Target, the UPF0758 protein YfjY from Escherichia coli: MMEQSLIPQTPVLPLTAQRTVKRALTLLDRHLRETGVAFTSTQAARDWLKLKMAGLEREEFMMLYLNQQNQLIAHETLFAGSISSTEVHPREVVKRALYFNAAAVILAHNHPSGDTTPSQADKTITQRLVQALQLVDIRVPDHLIVGGRQIYSFAEHGLL

Starting nanobody, numbered sequentially along its chain: EVQLVESGGGLVQPGGSLRLSCAASGFTFKNFFFSWVRQAPGKGLEWIGRIFTDGHAIYNPSLESLVTISRDNSKNTLYLQMNSLRAEDTATYYCAREYPFILSDDLGFDYWGQGTTVTVSS

Structure prediction before any mutation:
Amino acid sequence: MMEQSLIPQTPVLPLTAQRTVKRALTLLDRHLRETGVAFTSTQAARDWLKLKMAGLEREEFMMLYLNQQNQLIAHETLFAGSISSTEVHPREVVKRALYFNAAAVILAHNHPSGDTTPSQADKTITQRLVQALQLVDIRVPDHLIVGGRQIYSFAEHGLL
Amino acid sequence: EVQLVESGGGLVQPGGSLRLSCAASGFTFKNFFFSWVRQAPGKGLEWIGRIFTDGHAIYNPSLESLVTISRDNSKNTLYLQMNSLRAEDTATYYCAREYPFILSDDLGFDYWGQGTTVTVSS
Repeated sequence: MMEQSLIPQTPVLPLTAQRTVKRALTLLDRHLRETGVAFTSTQAARDWLKLKMAGLEREEFMMLYLNQQNQLIAHETLFAGSISSTEVHPREVVKRALYFNAAAVILAHNHPSGDTTPSQADKTITQRLVQALQLVDIRVPDHLIVGGRQIYSFAEHGLL
Repeated sequence: EVQLVESGGGLVQPGGSLRLSCAASGFTFKNFFFSWVRQAPGKGLEWIGRIFTDGHAIYNPSLESLVTISRDNSKNTLYLQMNSLRAEDTATYYCAREYPFILSDDLGFDYWGQGTTVTVSS
């Protein structure tokens, strides 16, 4: 339960800007569906993550579920709040990945500060989730950290 | 233009089986998720299930034992197999293209078929 739940959370953006962001996300989804491109290798995928996560005021940890062709089939916010202050349960991650019949999972989260440098908590949770998913033959191709207009890739920096 | 056309409805006896089809055109069928949805006379819409691009399907738990959704990407066709039909399965059945499920927080359907009617009666 969030401590600030007495008032519904609203985006910081004006309503007009919220509609524009939603429109942009819709257009990117249509593009990915119509072209069938792999989610991990396109600028559209990185643009989507920036639109979805760059303006968040708190950390959110997201799972991106992929099929055998690395096409995005679903996404879920697994938790909100700092990684050190929330519980991430590998059992639940595995259960959700199997529900979608995912062949691979990309991890994503944001740093509201804009600094994309991975924390030790980020590295530790990544290792745990990779190990759990490997037991059920689900790949983790990357962990992406969104900070402002920047994206940090664990894979590009040899951490995966 | 995007088109979805259901077929295969009709009159069936209780305990019988029926296979509905949904022919799609005007878009790259293999890249989209689809749902089957039904509406019994005088009632609201009831979601039956969703099928992903790889053929994996998830179902409304109350219907899971009665239905199977499949797709043939080479024929641009979606199927709904229904078994052990009961009078309460009498409804108009629709196929719908999902939009935009995976990039937004809202589940929605941007294109619907006209529906095919299934009547289960003795």

All structures and changes in binding described here are computed predictions, and none has been measured in an experiment.

## Trial 1: CDR3 tyrosine

Y99->F removes the hydroxyl from a binder tyrosine that rests against target T26. Predicted binding is probably reduced, and the starting design remains the baseline. The mutant cannot be placed reliably on the target, and the original contacts do not explain why the hydroxyl would matter.

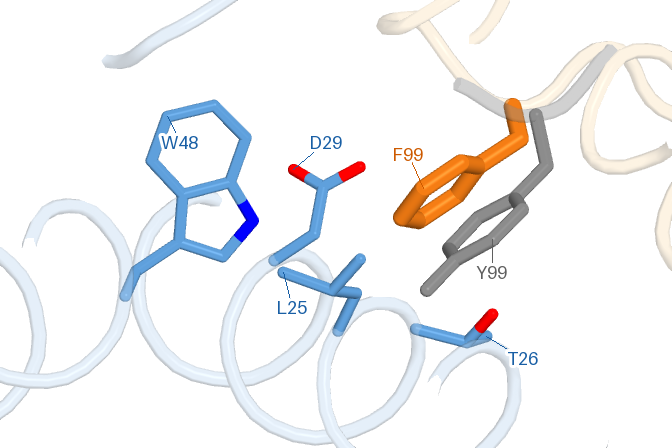
Y99->F near target T26, D29 and W48, with the binders superposed, the old side chain gray, the new one orange and target residues blue. Dashes in these pictures mark polar contacts in a single prediction; some don't hold up in repeat predictions, and the text doesn't count them.

## Trial 2: CDR1 asparagine

N31->Y replaces an asparagine that lies against target R33 and hydrogen-bonds to the backbone of R33 and E34. Predicted affinity is far lower than the baseline's, and no dependable pose emerges. A bulky ring probably cannot reproduce the short amide's close approach to the target backbone.

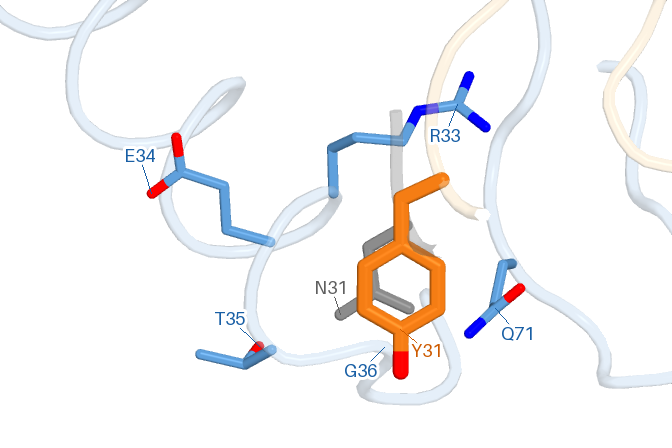
N31->Y beside target R33, E34 and Q71.

## Trial 3: CDR2 threonine and CDR3 proline

T53->Q lengthens a residue hydrogen-bonded to target N67, and P100->L replaces a proline touching target T26. Predicted binding is essentially unchanged, so neither is kept. Q53 only grazes N67, while the backbone of L100 bonds to target D29. Elsewhere, binder T28 gains a backbone bond to target E34 and binder F52 leaves target F100. Gains and losses may roughly cancel.

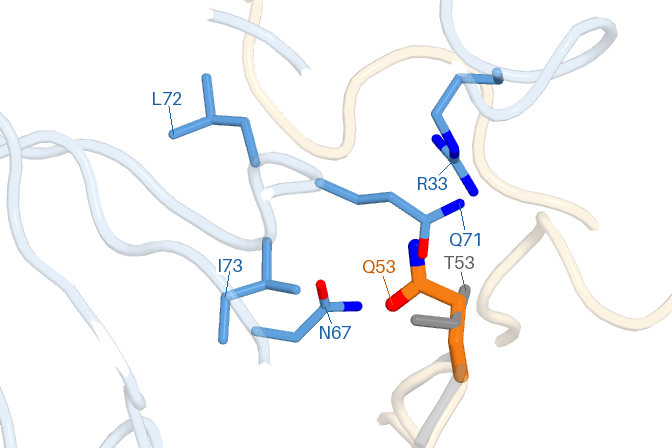
T53->Q among target N67, Q71 and I73.

## Trial 4: Leucines in CDR3

P100->L is paired with I102->L. In the baseline, the proline meets target T26 and the isoleucine meets target R33 and L72. Predicted affinity stays about level, and the baseline stands. In a shifted pose, L100 nestles against target D29, R33, L72 and I73, while L102 hardly reaches target H75. Position 100 seems to take over the patch that position 102 vacates.

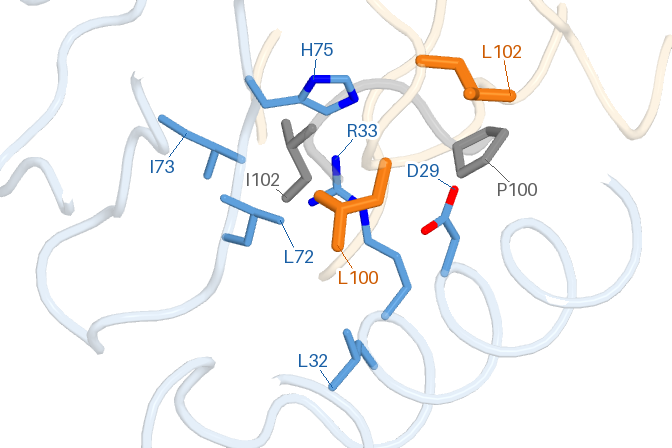
P100->L and I102->L, superposed, with target D29, R33, L72, I73 and H75.

## Trial 5: Polar groups in CDR2 and CDR3

T53->Q, Y99->F and D106->S alter, respectively, a hydrogen bond to target N67, packing against target T26 and a salt bridge to target K22. Together they are expected to hurt greatly. The model yields no trustworthy pose. Losing the charge pair may contribute, but the three effects cannot be separated.

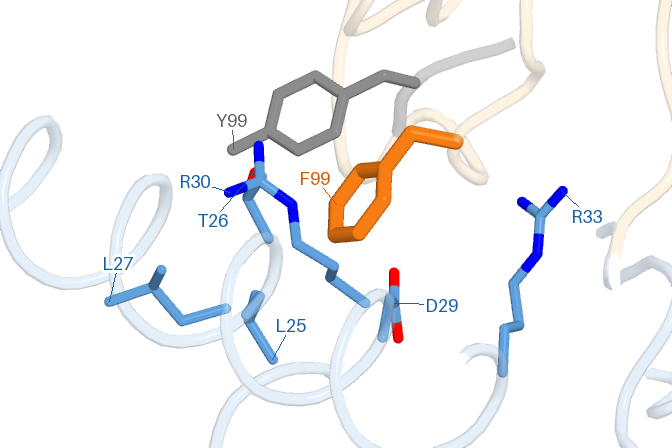
Y99->F near target T26, D29, R30 and R33.

## Trial 6: CDR2 isoleucine

I58->M puts a longer, flexible side chain where isoleucine leans on the target's Y99. Predicted binding is reduced, and the binder's placement becomes uncertain. Both residues are hydrophobic, so a compact, branched shape may be what suits this aromatic surface.

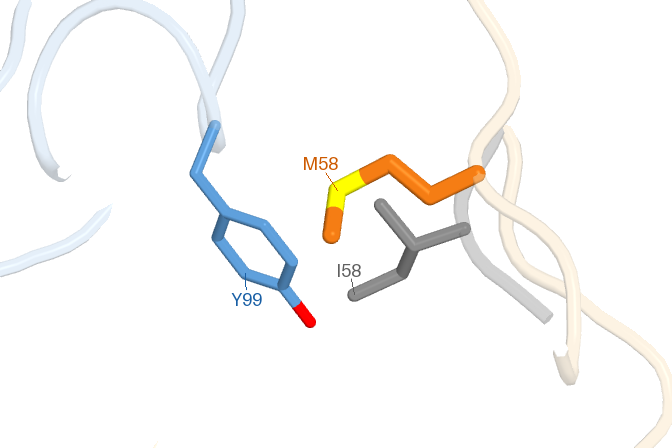
I58->M beside target Y99.

## Trial 7: CDR1 phenylalanines

F32->K replaces a ring lying across target R33 and E34, and F33->L replaces one touching target I73. Predicted affinity falls far below the baseline's, with no reliable pose to inspect. Lysine gives up a flat packing surface and may be repelled by target R33, although the leucine could share the blame.

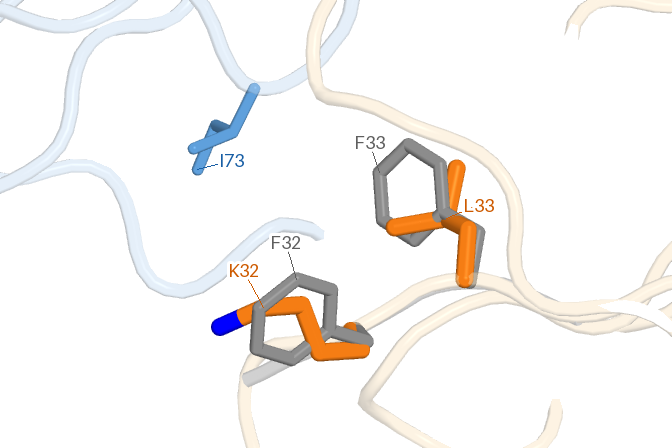
F32->K and F33->L, superposed, with target I73.

## Trial 8: CDR2 aspartate and histidine

D54->Q changes a residue that just brushes target N101. H56->F changes one that sits against N101 and hydrogen-bonds to the backbone of target Y99. Predicted binding is sharply reduced, and the pose is unresolved. A phenyl ring cannot make histidine's hydrogen bond, a plausible cause that this pair does not isolate.

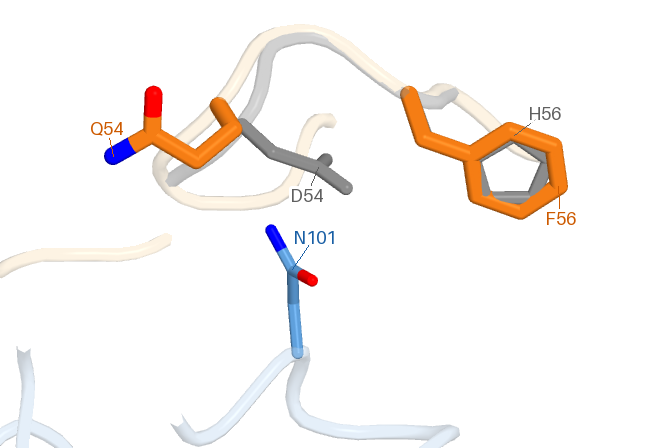
D54->Q and H56->F, superposed, with target N101.

## Trial 9: Packing residues in CDR1 and CDR3

F33->I changes the contact with target I73, while Y99->F and P100->L change the residues on target T26. Predicted binding is improved, and all three mutations enter the baseline.

The pose shifts. I33 keeps target I73 and adds R33, F99 spans target T26 and R30, and L100 meets target D29. The backbones of F99 and L100 both bond to target R33, and binder F101 gains contact with target D29, L32 and R33. The gain probably reflects a closer fit along this target helix. No single mutation can be credited, and the likely cost of Y99->F alone suggests that its effect depends on its neighbors.

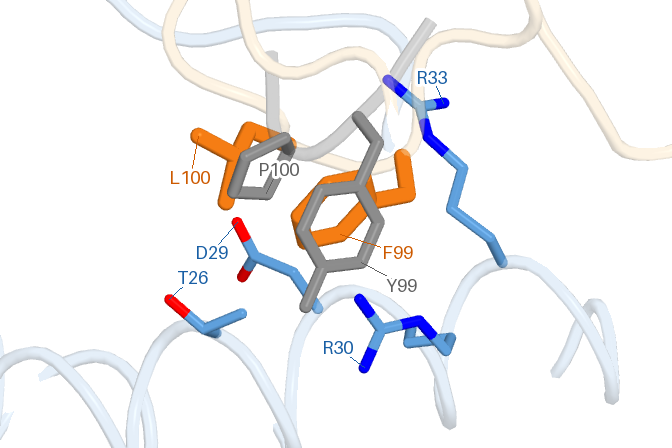
Y99->F and P100->L with target T26, D29, R30 and R33.

## Trial 10: Polar substitutions in CDR3

F99->N removes the ring on target T26 and R30, and L103->Y enlarges a residue touching target A74. Predicted affinity is much lower than the new baseline's. No pose is well supported, so lost packing at 99 and crowding at 103 both remain possible causes.

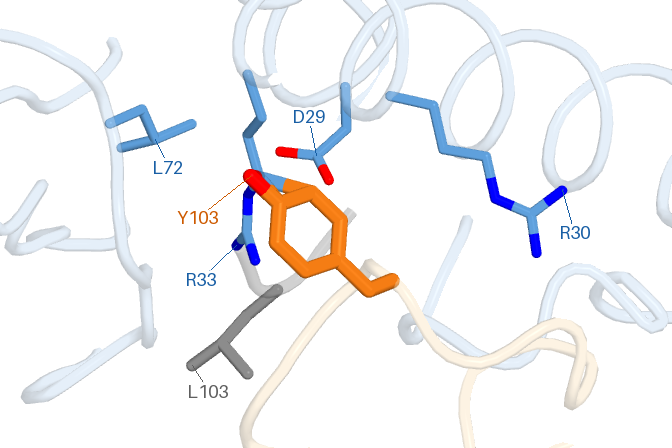
L103->Y, superposed, near target D29, R30, R33 and L72.

## Trial 11: CDR2 threonine and CDR3 isoleucine

T53->Q and I102->L now come together, on a baseline where T53 bonds to target N67 and I102 touches target H75. The pair is expected to help and is carried forward.

Q53 makes only glancing contacts, but L102 reaches target F100. Binder N31 gains hydrogen bonds to target Q71 and the R33 backbone, and the backbone of binder T28 bonds to target E34. Some CDR3 backbone bonds are lost, perhaps outweighed by better seating of CDR1. Each mutation earlier belonged to a neutral pair, which again suggests that context matters.

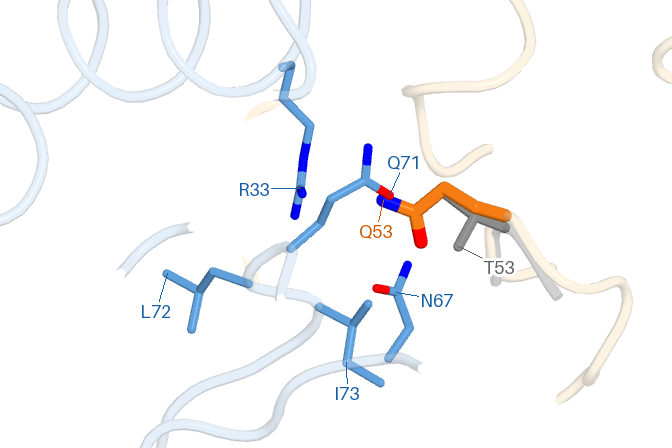
T53->Q with target R33, N67, Q71 and I73.

## Trial 12: Packing and charge in CDR2 and CDR3

I58->V shortens a residue on target Y99 and F100, F99->A removes the ring on target T26, and D106->Q neutralizes the partner of target K22. Predicted binding is greatly reduced. The binder shifts, V58 retains only target Y99, and neither A99 nor Q106 holds a lasting contact. Less buried surface and the missing salt bridge could both contribute.

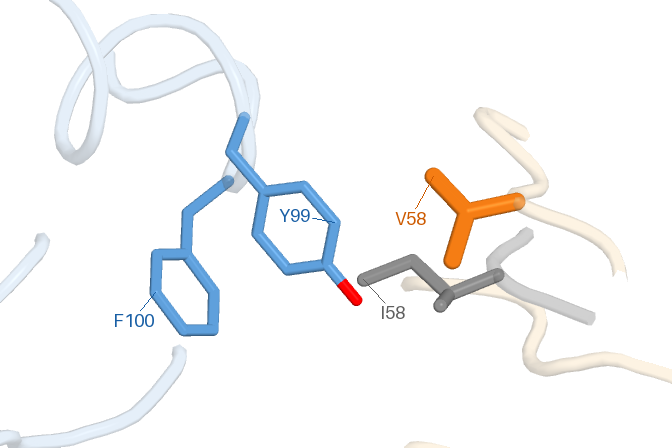
I58->V beside target Y99 and F100.

## Trial 13: Glycine in CDR2

H56->G deletes the side chain that bonds to the target Y99 backbone and lies against target F100 and N101. This mutation alone makes predicted affinity far lower. G56 has no stable contact, the pose moves, and CDR1 loses hydrogen bonds to target E34 and Q71. Histidine appears to position the binder well beyond its own site, though glycine's flexibility may add to the effect.

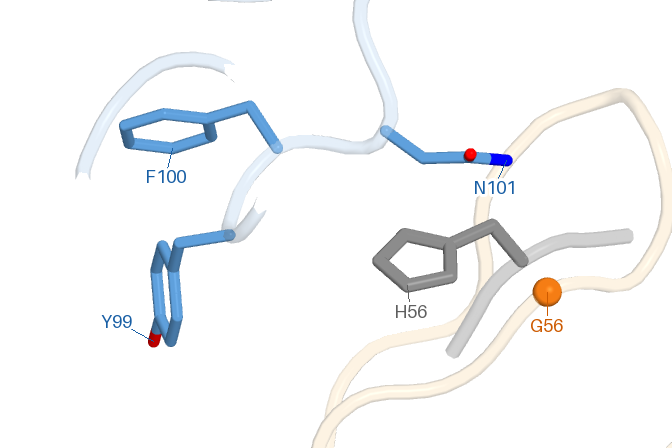
H56->G with target Y99, F100 and N101.

## Trial 14: CDR1 threonine and CDR2 histidine

T28->K replaces a threonine bonded through both side chain and backbone to target E34, and H56->I replaces the histidine on target Y99, F100 and N101. The combination is expected to hurt badly. In the altered pose, K28 scarcely reaches E34 despite its opposite charge, and I56 keeps only N101. Charge and hydrophobic bulk seem poor substitutes for these directional bonds.

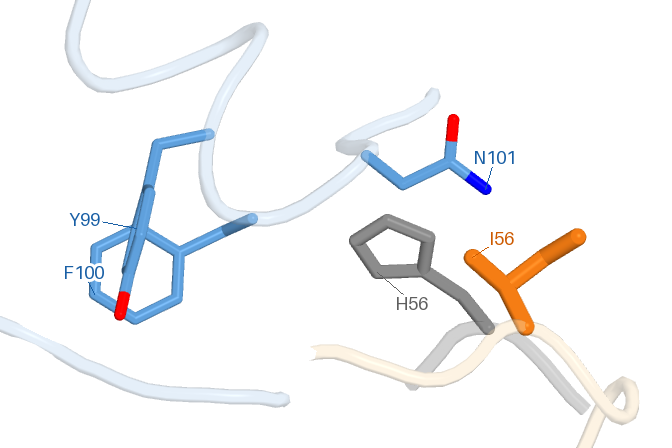
H56->I with target Y99, F100 and N101.

## Trial 15: Proline in CDR3

L107->P changes a residue with no consistent target contact. Predicted affinity is slightly higher, and P107 joins the baseline. Proline makes no consistent contact either, so contacts do not explain the gain. It may restrict the loop to a useful shape.

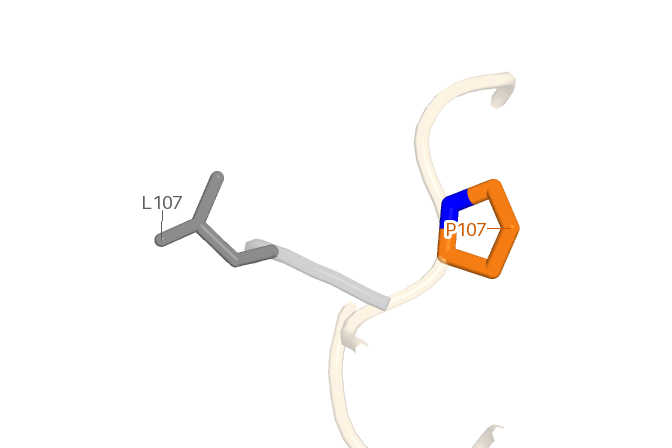
L107->P, superposed, with no target residue close enough to draw.

## Trial 16: CDR2 histidine and CDR3 leucine

H56->L removes the histidine's bond to the target Y99 backbone. L100->E puts a charge on a residue that now fits against target R33, L72 and I73, with backbone bonds to target D29 and H75. Predicted binding is strongly reduced, and no credible pose results. Losing histidine may be enough to explain this, but burying a carboxylate beside L72 and I73 would probably also be costly.

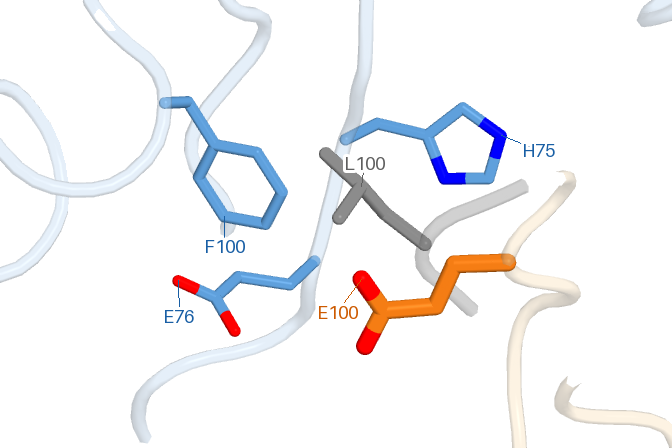
L100->E, superposed, near target H75, E76 and F100.

## Trial 17: A mutation in each CDR

F32->Y adds a hydroxyl to the ring on target R33 and E34, H56->N shortens the residue bonded to target Y99, and L102->P replaces one that now only skims target K52 and H75. Predicted affinity is lower. Y32 gains a hydrogen bond to E34 and the P102 backbone gains one to K52, but N56 touches only target N101, and binder D110 loses its salt bridge to target R30. The new bonds apparently do not repay those losses.

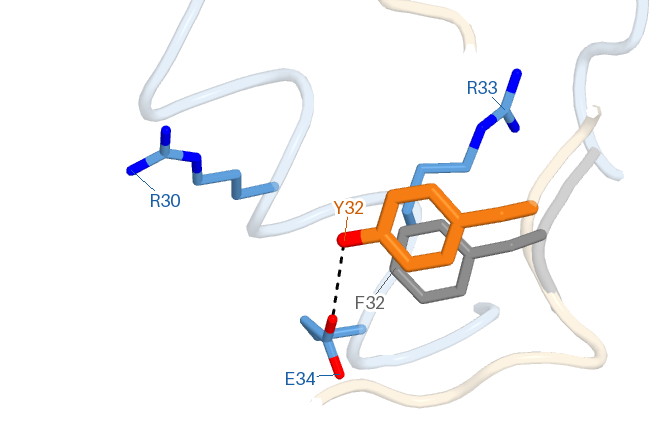
F32->Y beside target R30, R33 and E34.

## Trial 18: CDR3 aspartate

D106->S removes an aspartate that paired with target K22 in earlier baselines but has no persistent contact in this one. The mutation is expected to hurt. Serine also stays off the target, while binder H56 loses target F100 and binder L100 loses target I73, despite new contacts elsewhere in CDR3. The cause may be indirect, through loop shape or longer-range charge attraction.

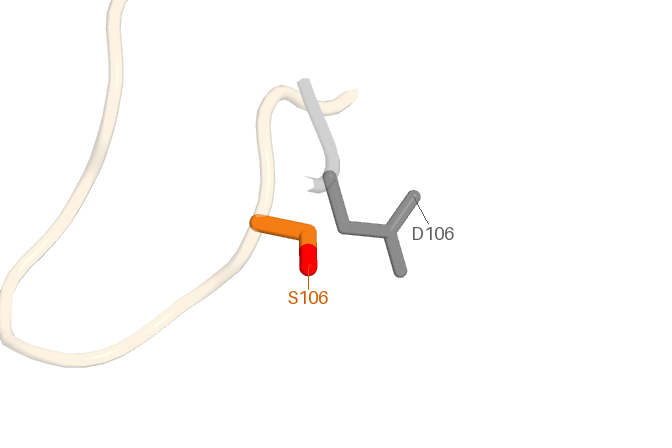
D106->S, with no target residue within drawing range.

## Trial 19: CDR3 glycine and phenylalanine

G108->D and F109->P change neighboring residues that have no regular contact with the target. Predicted binding is reduced, and the baseline is retained. D108 forms a salt bridge with target K22, but binder T28 loses its bonds to target E34 and binder I58 parts from target F100. Constraining this stretch of backbone may disturb the other loops more than the charge pair helps.

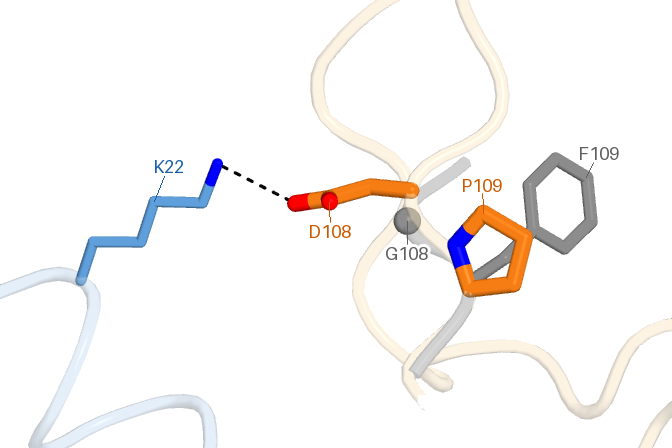
G108->D and F109->P with target K22.

## What this target wants

The best design is the baseline from trial 15, carrying F33->I, T53->Q, Y99->F, P100->L, I102->L and L107->P. Its predicted binding is greatly improved over the start, and its interface is modeled with moderate confidence.

Final sequence: EVQLVESGGGLVQPGGSLRLSCAASGFTFKNFIFSWVRQAPGKGLEWIGRIFQDGHAIYNPSLESLVTISRDNSKNTLYLQMNSLRAEDTATYYCAREFLFLLSDDPGFDYWGQGTTVTVSS

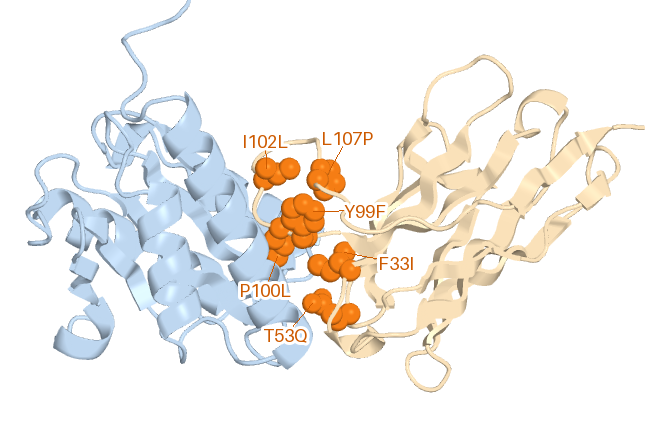
The final complex, with the target pale blue, the binder pale orange and side chains that differ from the start as orange spheres.

The predictions favor a binder that covers the target's helical stretch from T26 to E34, the hydrophobic patch at L72 and I73, and the surface from Y99 to N101. On that last surface, binder H56 supplies both packing and a hydrogen bond to the target backbone, and every variant lacking it has lower predicted affinity. Beside it, the favored residues are a branched I58 against target Y99 and F100 and an aromatic F52, never varied, against target I73 and F100.

In CDR1, the predictions favor small hydrogen-bonding side chains: T28 for target E34, and N31 for target Q71 and the backbone of R33 and E34. A ring at binder position 32 covers those same two helix residues, and binder I33 meets target I73. In CDR3, they favor F99 along target T26 and D29, and L100 against target R33, L72 and I73 with its backbone free to hydrogen-bond. Binder D110 pairs with target R30, while binder R97 sits close to that like charge and remains untested.

The predictions argue against bulk at binder position 31, methionine at 58, and replacing H56 or D106. With less certainty, because the mutations came in groups, they also disfavor charges at 28, 32 or 100 and small side chains at 99. A new hydrogen bond or salt bridge is not expected to help when established contacts are lost with it. The clearer predicted gains come from combinations of mostly conservative mutations, so a mutation that looks neutral or doubtful on one baseline can deserve another trial on the next.